Binder side chains at a helix-and-loop surface of DinB

The binder, a 93-residue miniprotein, covers a patch of helices and adjoining loops on the damage-inducible protein DinB from Bacteroidota. This surface mixes aromatic and aliphatic side chains with amides, acidic groups and exposed backbone.

Target sequence: MKEKLNELFEYNYHFNKKWIEFLTENFQEVPEKSLELINHLMNAQQIWNARIENETEFGVWQINDWNNISDINYENYTKTLKIIREKSLENVIEYQNSKGQKFTNKIEDVLFHIINHSTYHRAQIATDIKNCGIEPINTDYIFYKRKIEE

Starting binder sequence: MTIEEIEPEGANYYLRGSYQAALKALEAAERSGLVSEGLKERLRALMRRIKAISRRLYREPVPEEEIRRLVLEQYERAEELVRRVGARVGLRQ

The predicted pose of the binder on its target:
């Protein structure tokens, strides 16, 4: 379990970094939605890490200074790797949504949610980029796994 | 906007603003049918120049005063071309 989660978060960090580089290189022409979505997936991972660690959460839709996005990605990744290393993944966390409703989830399920949520939003970014007439990057997991095993 | 008002760390935001203004003007020009091919090509050339500048600033260090000059030049060119498009499109109203 922990070994597979480490592999998934290496993949997640890798393509978050690639998308940040892509958006930086094309900053003048990419849609505002793409910038909002990359911010959102950075914020969401930070929020979930913070819920596990009882730390201060980012805003779900906050707009971070673009000069900080790469550092946020790295900090999110290193924090998640620390969580995987140090926590029992069957442990349950309690958290509240913005309406104050309480929920509980296993850390394991939260970690899988971060992966799925990030993949979902990277796909939205790719769609928006393609609709602007720009060729998006290929983020297929199985293609990534084949390349790193060569 | 003056050259001293330009913060070099924010150059990408200024360049994006100029690019997006030129794009919006080009789209309006194309919809109207009232704008010369020459003016539309000037908008396209400006957009290409901004893209090249943005990529240069991403790849390599550039002195802050040169960043300010490049940003201001594109801002002023975008403002001029957008104004010319608006004048031609506005005459139909």
């Amino acid at each position: 379990m922990k070994e597979k989660l480490n592999e998934l978060f290496e993949y997640n960090y890798h393509f978050n970094k690639k998308w940040i580089e892509f958006l930086t290189e094309n900053f003048q022409e990419v849609p505002e939605k793409s910038l909002e979505l990359i911010n959102h997936l950075m914020n969401a991972q930070q929020i979930w890490n913070a819920r596990i660690e009882n730390e201060t959460e980012f805003g779900v839709w906050q707009i971070n200074d673009w000069n900080n996005i790469s550092d946020i990605n790295y900090e999110n990744y290193t924090k998640t790797l620390k969580i995987i290393r140090e926590k029992s993944l069957e442990n349950v966390i309690e958290y509240q949504n913005s309406k104050g409703q309480k929920f509980t989830n296993k850390i394991e399920d939260v970690l899988f949610h971060i992966i799925n949520h990030s993949t979902y939003h990277r796909a939205q970014i790719a769609t928006d980029i393609k609709n602007c007439g720009i060729e998006p990057i290929n983020t297929d997991y199985i293609f990534y796994k084949r390349k790193i095993e060569e | 906007m003056t050259i001293e008002e330009i913060e070099p760390e924010g150059a990408n935001y200024y360049l994006r603003g100029s690019y997006q203004a030129a794009l919006k003007a080009l789209e309006a020009a194309e919809r109207s049918g009232l704008v010369s091919e020459g003016l539309k090509e000037r908008l396209r050339a400006l957009m290409r120049r901004i893209k090249a500048i943005s990529r240069r600033l991403y790849r390599e260090p550039v002195p802050e005063e040169e960043i300010r000059r490049l940003v201001l030049e594109q801002y002023e060119r975008a403002e001029e071309l957008v104004r010319r498009v608006g004048a031609r499109v506005g005459l139909r109203q």

At the start, the binder's first helix presents N12, Y13, R16, Y19 and Q20, mainly to the target stretch from F27 to L35. Its second helix adds K51, S54 and Y58, which meet target T24, Q28 and E29. Every structure and effect described here is computed by a predictive model, not measured.

1. The first round makes two changes, N12→V and R16→W, and the binder carrying them is predicted to fall far short of the starting design. Both original residues lie against target F27. Binder R16 also contacts target Q28 and L35, hydrogen-bonds to the backbone of F27 and V30, and forms a salt bridge with E32. The variant cannot be placed reliably on the target. Lost polar bonds are a plausible cause, though the two changes cannot be separated.

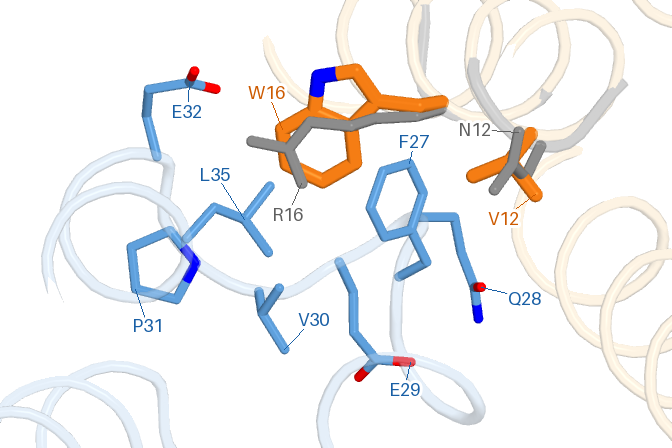
R16→W and N12→V near target F27, V30 and E32, with old side chains gray, new ones orange and target residues blue. Only one of the repeated predictions is pictured each time, with dashes for its possible hydrogen bonds; the text counts only contacts that most of the models share.

2. With Y13→N and Y58→R, the modelled association deteriorates sharply. Binder Y13 rests on target F27 and bonds to the backbone of W66, while binder Y58 covers target T24. No dependable bound structure emerges, perhaps because neither replacement supplies a broad aromatic face.

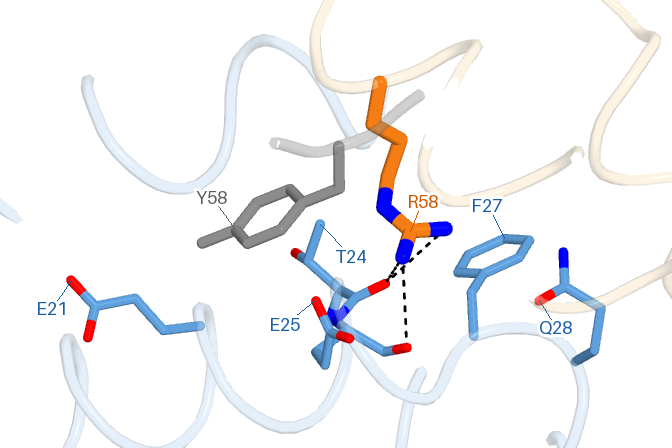
Y58→R beside target T24, F27 and Q28.

3. According to the prediction, the variant with E9→Q and Y13→D binds far worse than the starting design. Binder E9, in a loop, only grazes target N67, so suspicion falls on position 13, where a short acid would face target F27 in place of a ring. This remains an inference, as the new contacts are uncertain.

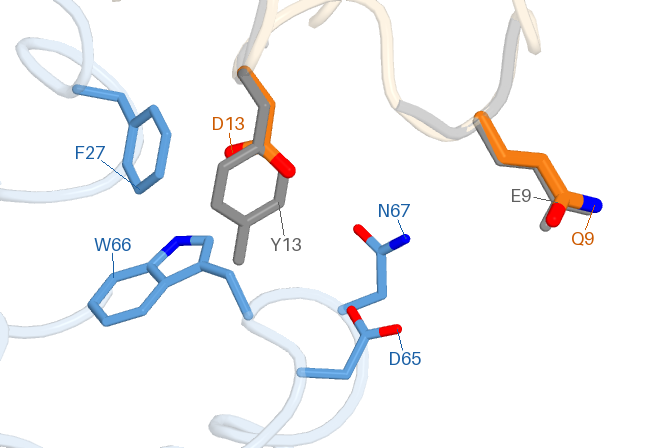
Y13→D and E9→Q with target F27, D65, W66 and N67.

4. All told, the variant with E9→I and R16→E is expected to bind much more weakly. It has no clear binding position, but chemistry suggests a reason. A glutamate side chain cannot donate arginine's hydrogen bonds to the target backbone, and it may repel target E32. The part played by the loop change is unknown.

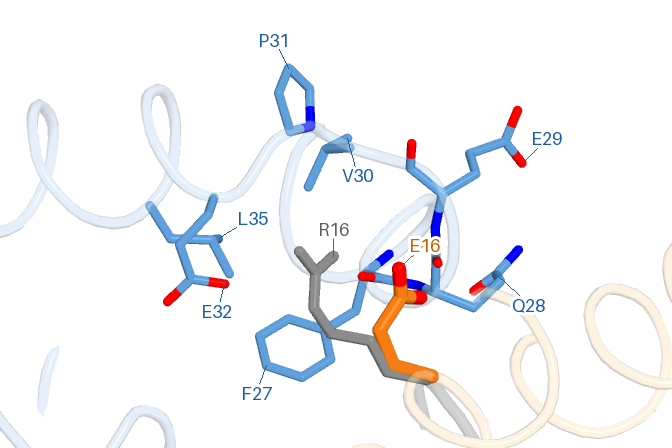
R16→E among target F27, V30, E32 and L35.

5. Carrying N12→H alone, the binder is predicted to outperform the starting design by a wide margin. Where asparagine touches only target F27, histidine lies against both F27 and W66 and hydrogen-bonds to N67. A ring with polar nitrogens seems well suited to two aromatics beside an amide. Its neighbours gain too: binder E9 now meets target D65, and binder Y13 bonds to target N39 and the backbone of N64. This becomes the best design so far.

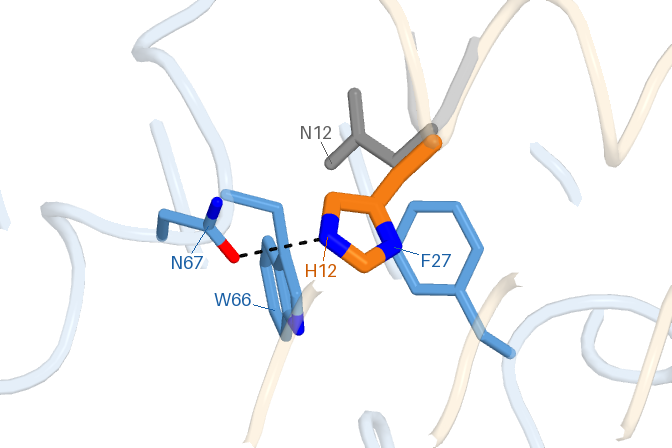
N12→H with target F27, W66 and N67.

6. With R16→P, the computed association weakens greatly. In the best design so far, this arginine bonds to the backbone of target F27 and V30 and leans on F27 and L35. Proline cannot donate those bonds and may distort the first helix, which could explain why the model finds no convincing complex.

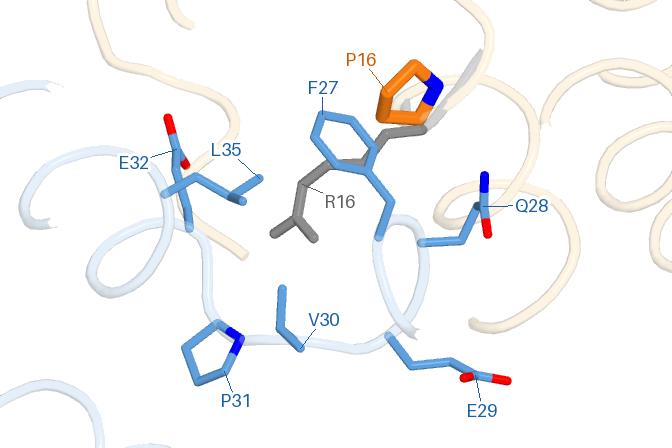
R16→P facing target F27, V30 and L35.

7. The prediction has the variant with Y13→V and R55→Y binding far worse than the best design so far. Binder Y13 contacts target F27, I63 and W66 besides making its two hydrogen bonds, whereas R55, on the binder's second helix, has no lasting partner. The variant's placement is unresolved, but valine's short reach is the likelier problem.

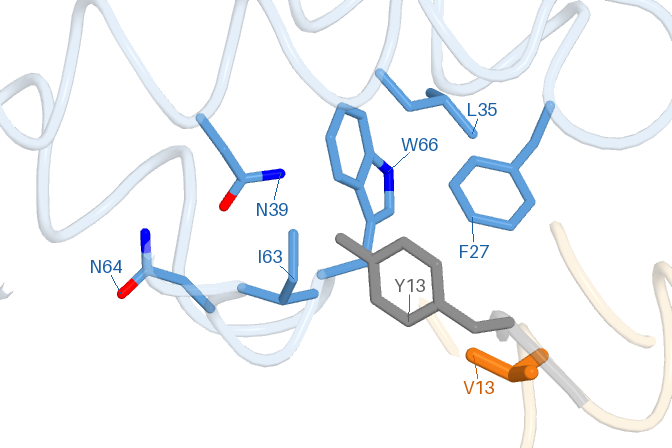
Y13→V amid target F27, N39, I63 and W66.

8. Taken together, E9→S and R16→H are predicted to strengthen binding. Serine keeps the loop's contact with target D65. Histidine retains the bond to the target's V30 backbone, gives up the one to F27, and fits against Q28 and E32 as well as F27 and L35. Binder Y13 adds contacts with target L35 and N64, and binder K51 with target Q28. A compact polar ring may fit here better than a long cation, although neither change is tested alone. Both are carried forward.

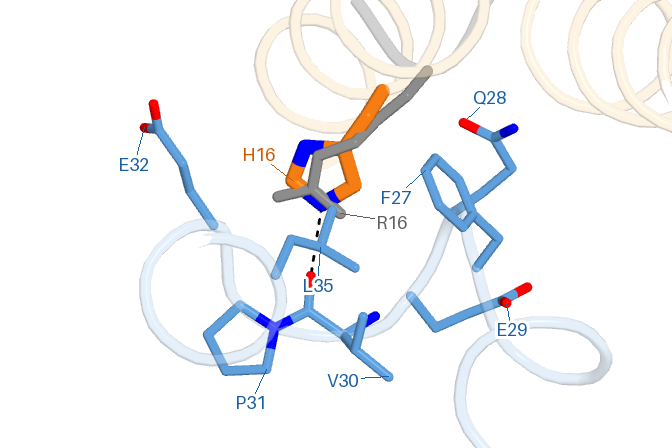
R16→H among target F27, Q28, V30, E32 and L35.

9. The binder carrying Y19→Q is predicted to trail the best design so far by a long way. This first-helix tyrosine lies on target Q28 and hydrogen-bonds to E29. Glutamine can also form hydrogen bonds, yet it yields no trustworthy complex, suggesting that polarity alone is insufficient.

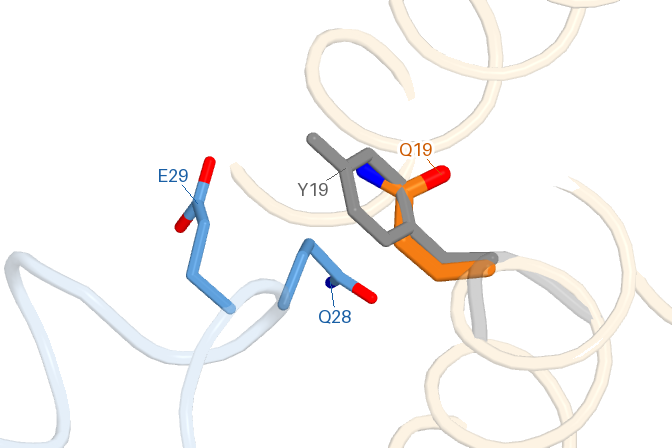
Y19→Q beside target Q28 and E29.

10. With Y19→L, the modelled association deteriorates severely. Leucine offers a hydrophobic surface but no donor for target E29, and its contacts cannot be assigned. Read with the previous round, this suggests that the site favors tyrosine's combination of flat ring, length and hydroxyl.

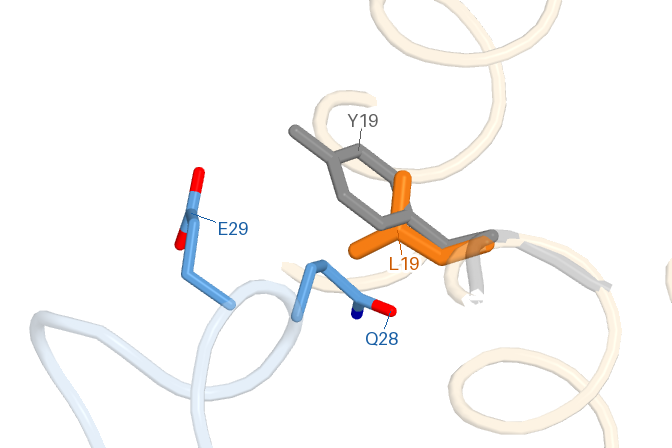
Y19→L beside target Q28 and E29.

11. According to the prediction, the variant with H16→Y and Y19→K binds much worse than the best design so far. Its bound arrangement is uncertain. Tyrosine may crowd the space histidine occupies near target V30 and L35. Lysine could in principle pair with target E29, but it removes the ring that covers Q28. Either change could be responsible.

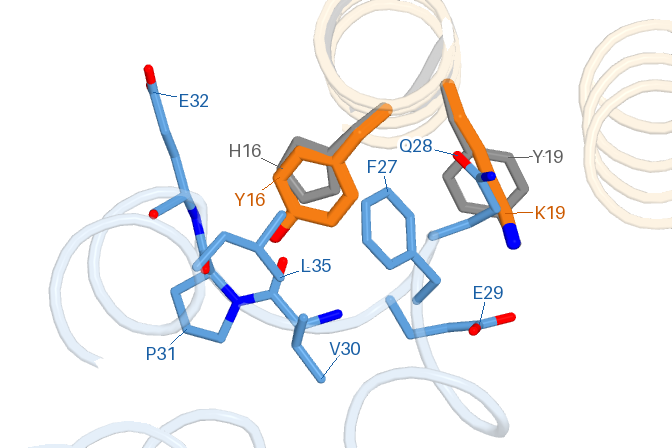
H16→Y and Y19→K along target F27 to E32, with L35.

12. Overall, the Y13→F variant is expected to bind more weakly. Only a hydroxyl is removed, yet the residue loses its bonds to target N39 and the N64 backbone, along with its packing against F27, N64 and W66. Contacts with L35 and I63 remain. The hydroxyl therefore appears to hold the ring in position.

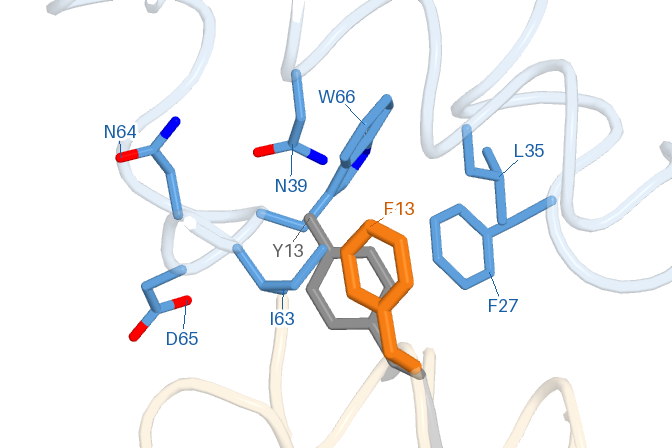
Y13→F surrounded by target F27, L35, N39, I63, N64 and W66.

13. Carrying Q20→M and I50→L, the binder is predicted to fare far worse than the best design so far. Binder Q20 hydrogen-bonds to the backbone of target Q28, a residue that I50 only brushes from the binder's second helix. Methionine's side chain cannot replace that bond. This is a plausible cause, but there is no reliable structure to check it against.

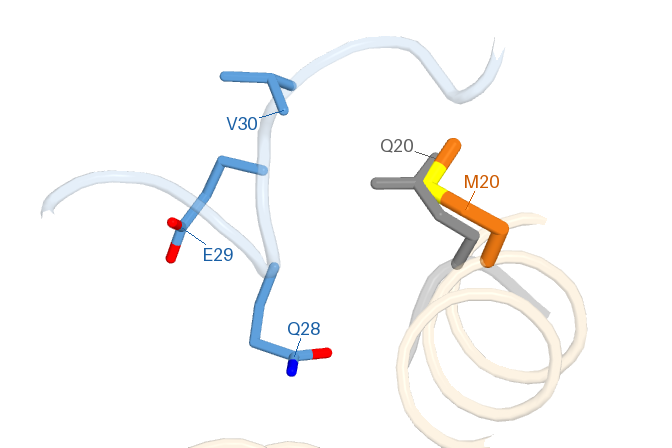
Q20→M near target Q28, E29 and V30.

14. With Q20→F and Y58→Q, the computed association drops steeply. Phenylalanine loses the bond to the target backbone and merely skims Q28, E29 and V30. At binder position 58, tyrosine's packing against target T24 and W66 gives way to faint contact with T24 and N67. Binder Y13 also stops packing against target N64. Both helices seem to loosen their hold, so neither change takes sole blame.

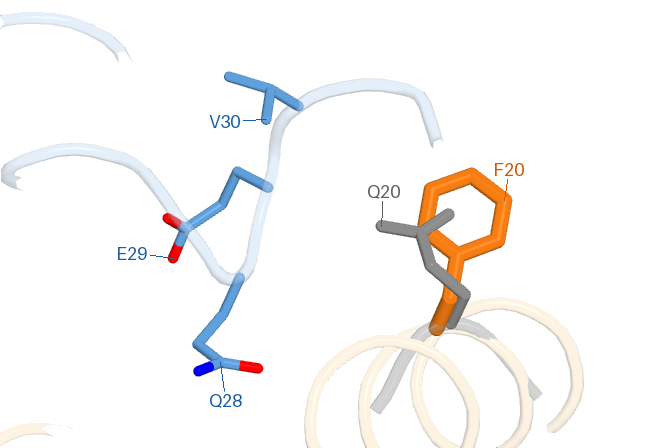
Q20→F near target Q28, E29 and V30.

15. In the prediction, the variant with Y13→W and H16→Q binds far less well than the best design so far. Tryptophan is bulkier than tyrosine and lacks the hydroxyl directed at target N39, while glutamine removes the ring lying against target F27 and L35. Either could matter, and the model settles on no clear arrangement.

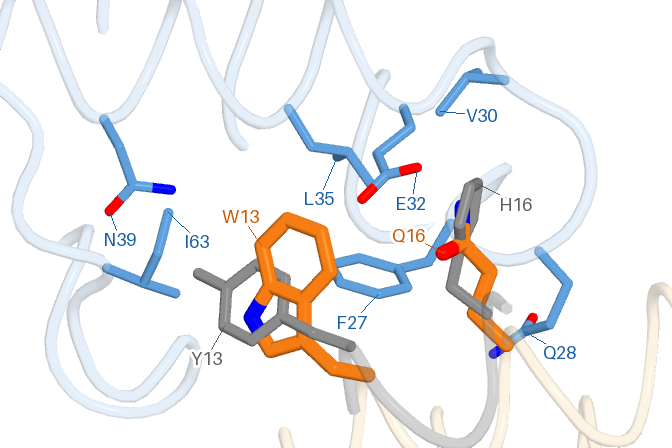
Y13→W and H16→Q with target F27, E32, L35, N39 and I63.

16. All told, the I50→V variant is predicted to bind about as well as the best design so far. Both side chains make only glancing contact with target Q28, so one carbon fewer apparently matters little. The design keeps I50.

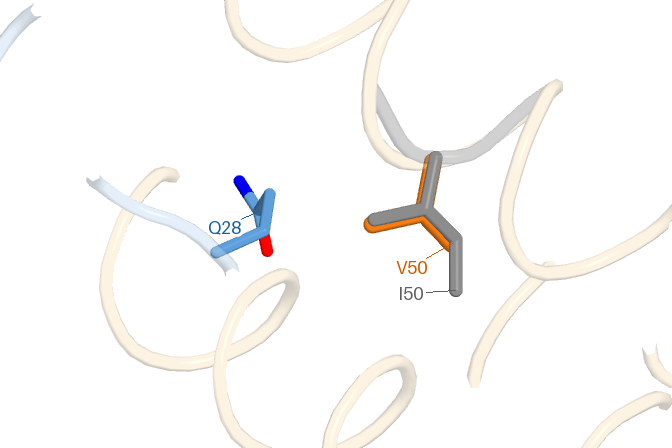
I50→V next to target Q28.

17. The binder carrying G10→L and L57→I is predicted to outperform the best design so far. Glycine in the binder's loop has no stable partner, whereas leucine reaches target I63, pairing two hydrophobic side chains. On the second helix, position 57 bonds to target N67 through its own backbone both before and after. The new loop contact is the more visible explanation, though the round does not isolate it. Both changes are kept.

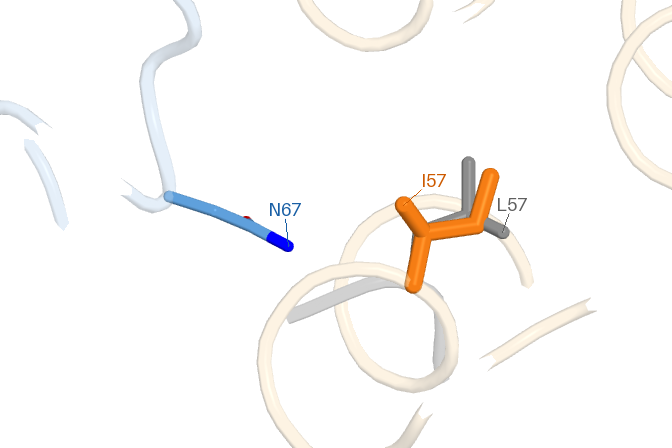
L57→I next to target N67.

The best design overall comes from round 17. It carries E9→S, G10→L, N12→H, R16→H and L57→I, and is predicted to bind far better than the start, with a confidently modelled interface.

Final binder sequence: MTIEEIEPSLAHYYLHGSYQAALKALEAAERSGLVSEGLKERLRALMRRIKAISRRIYREPVPEEEIRRLVLEQYERAEELVRRVGARVGLRQ

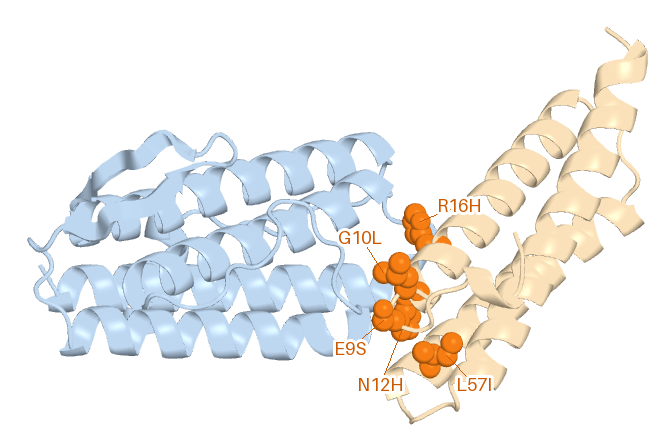
The final complex, with the target pale blue, the binder pale orange and side chains that differ from the start as orange spheres.

Against this target, the predictions favor a first helix lined with rings that also form hydrogen bonds. Histidine at binder position 12, the clearest single gain, spans target F27 and W66 and bonds to N67. Tyrosine at 13 sits among target F27, L35, I63 and W66, bonding to N39 and the N64 backbone. Position 16 accepts histidine or arginine, both of which reach the target's V30 backbone, and position 19 favors tyrosine against target Q28 and E29.

Around this core, the favored design keeps binder Q20 and S54 as hydrogen-bond partners for target Q28, K51 as a positive charge beside target E29, and Y58 as a ring over target T24 and W66. A hydrophobic residue at loop position 10 may help by reaching target I63, and position 50 tolerates isoleucine or valine. The predictions argue against proline at 16, glutamine or leucine at 19, and removing the hydroxyl at 13. The paired changes also counsel, less directly, against other replacements of Y13, an acid or large aromatic at 16, nonpolar residues at 20 and loss of the ring at 58.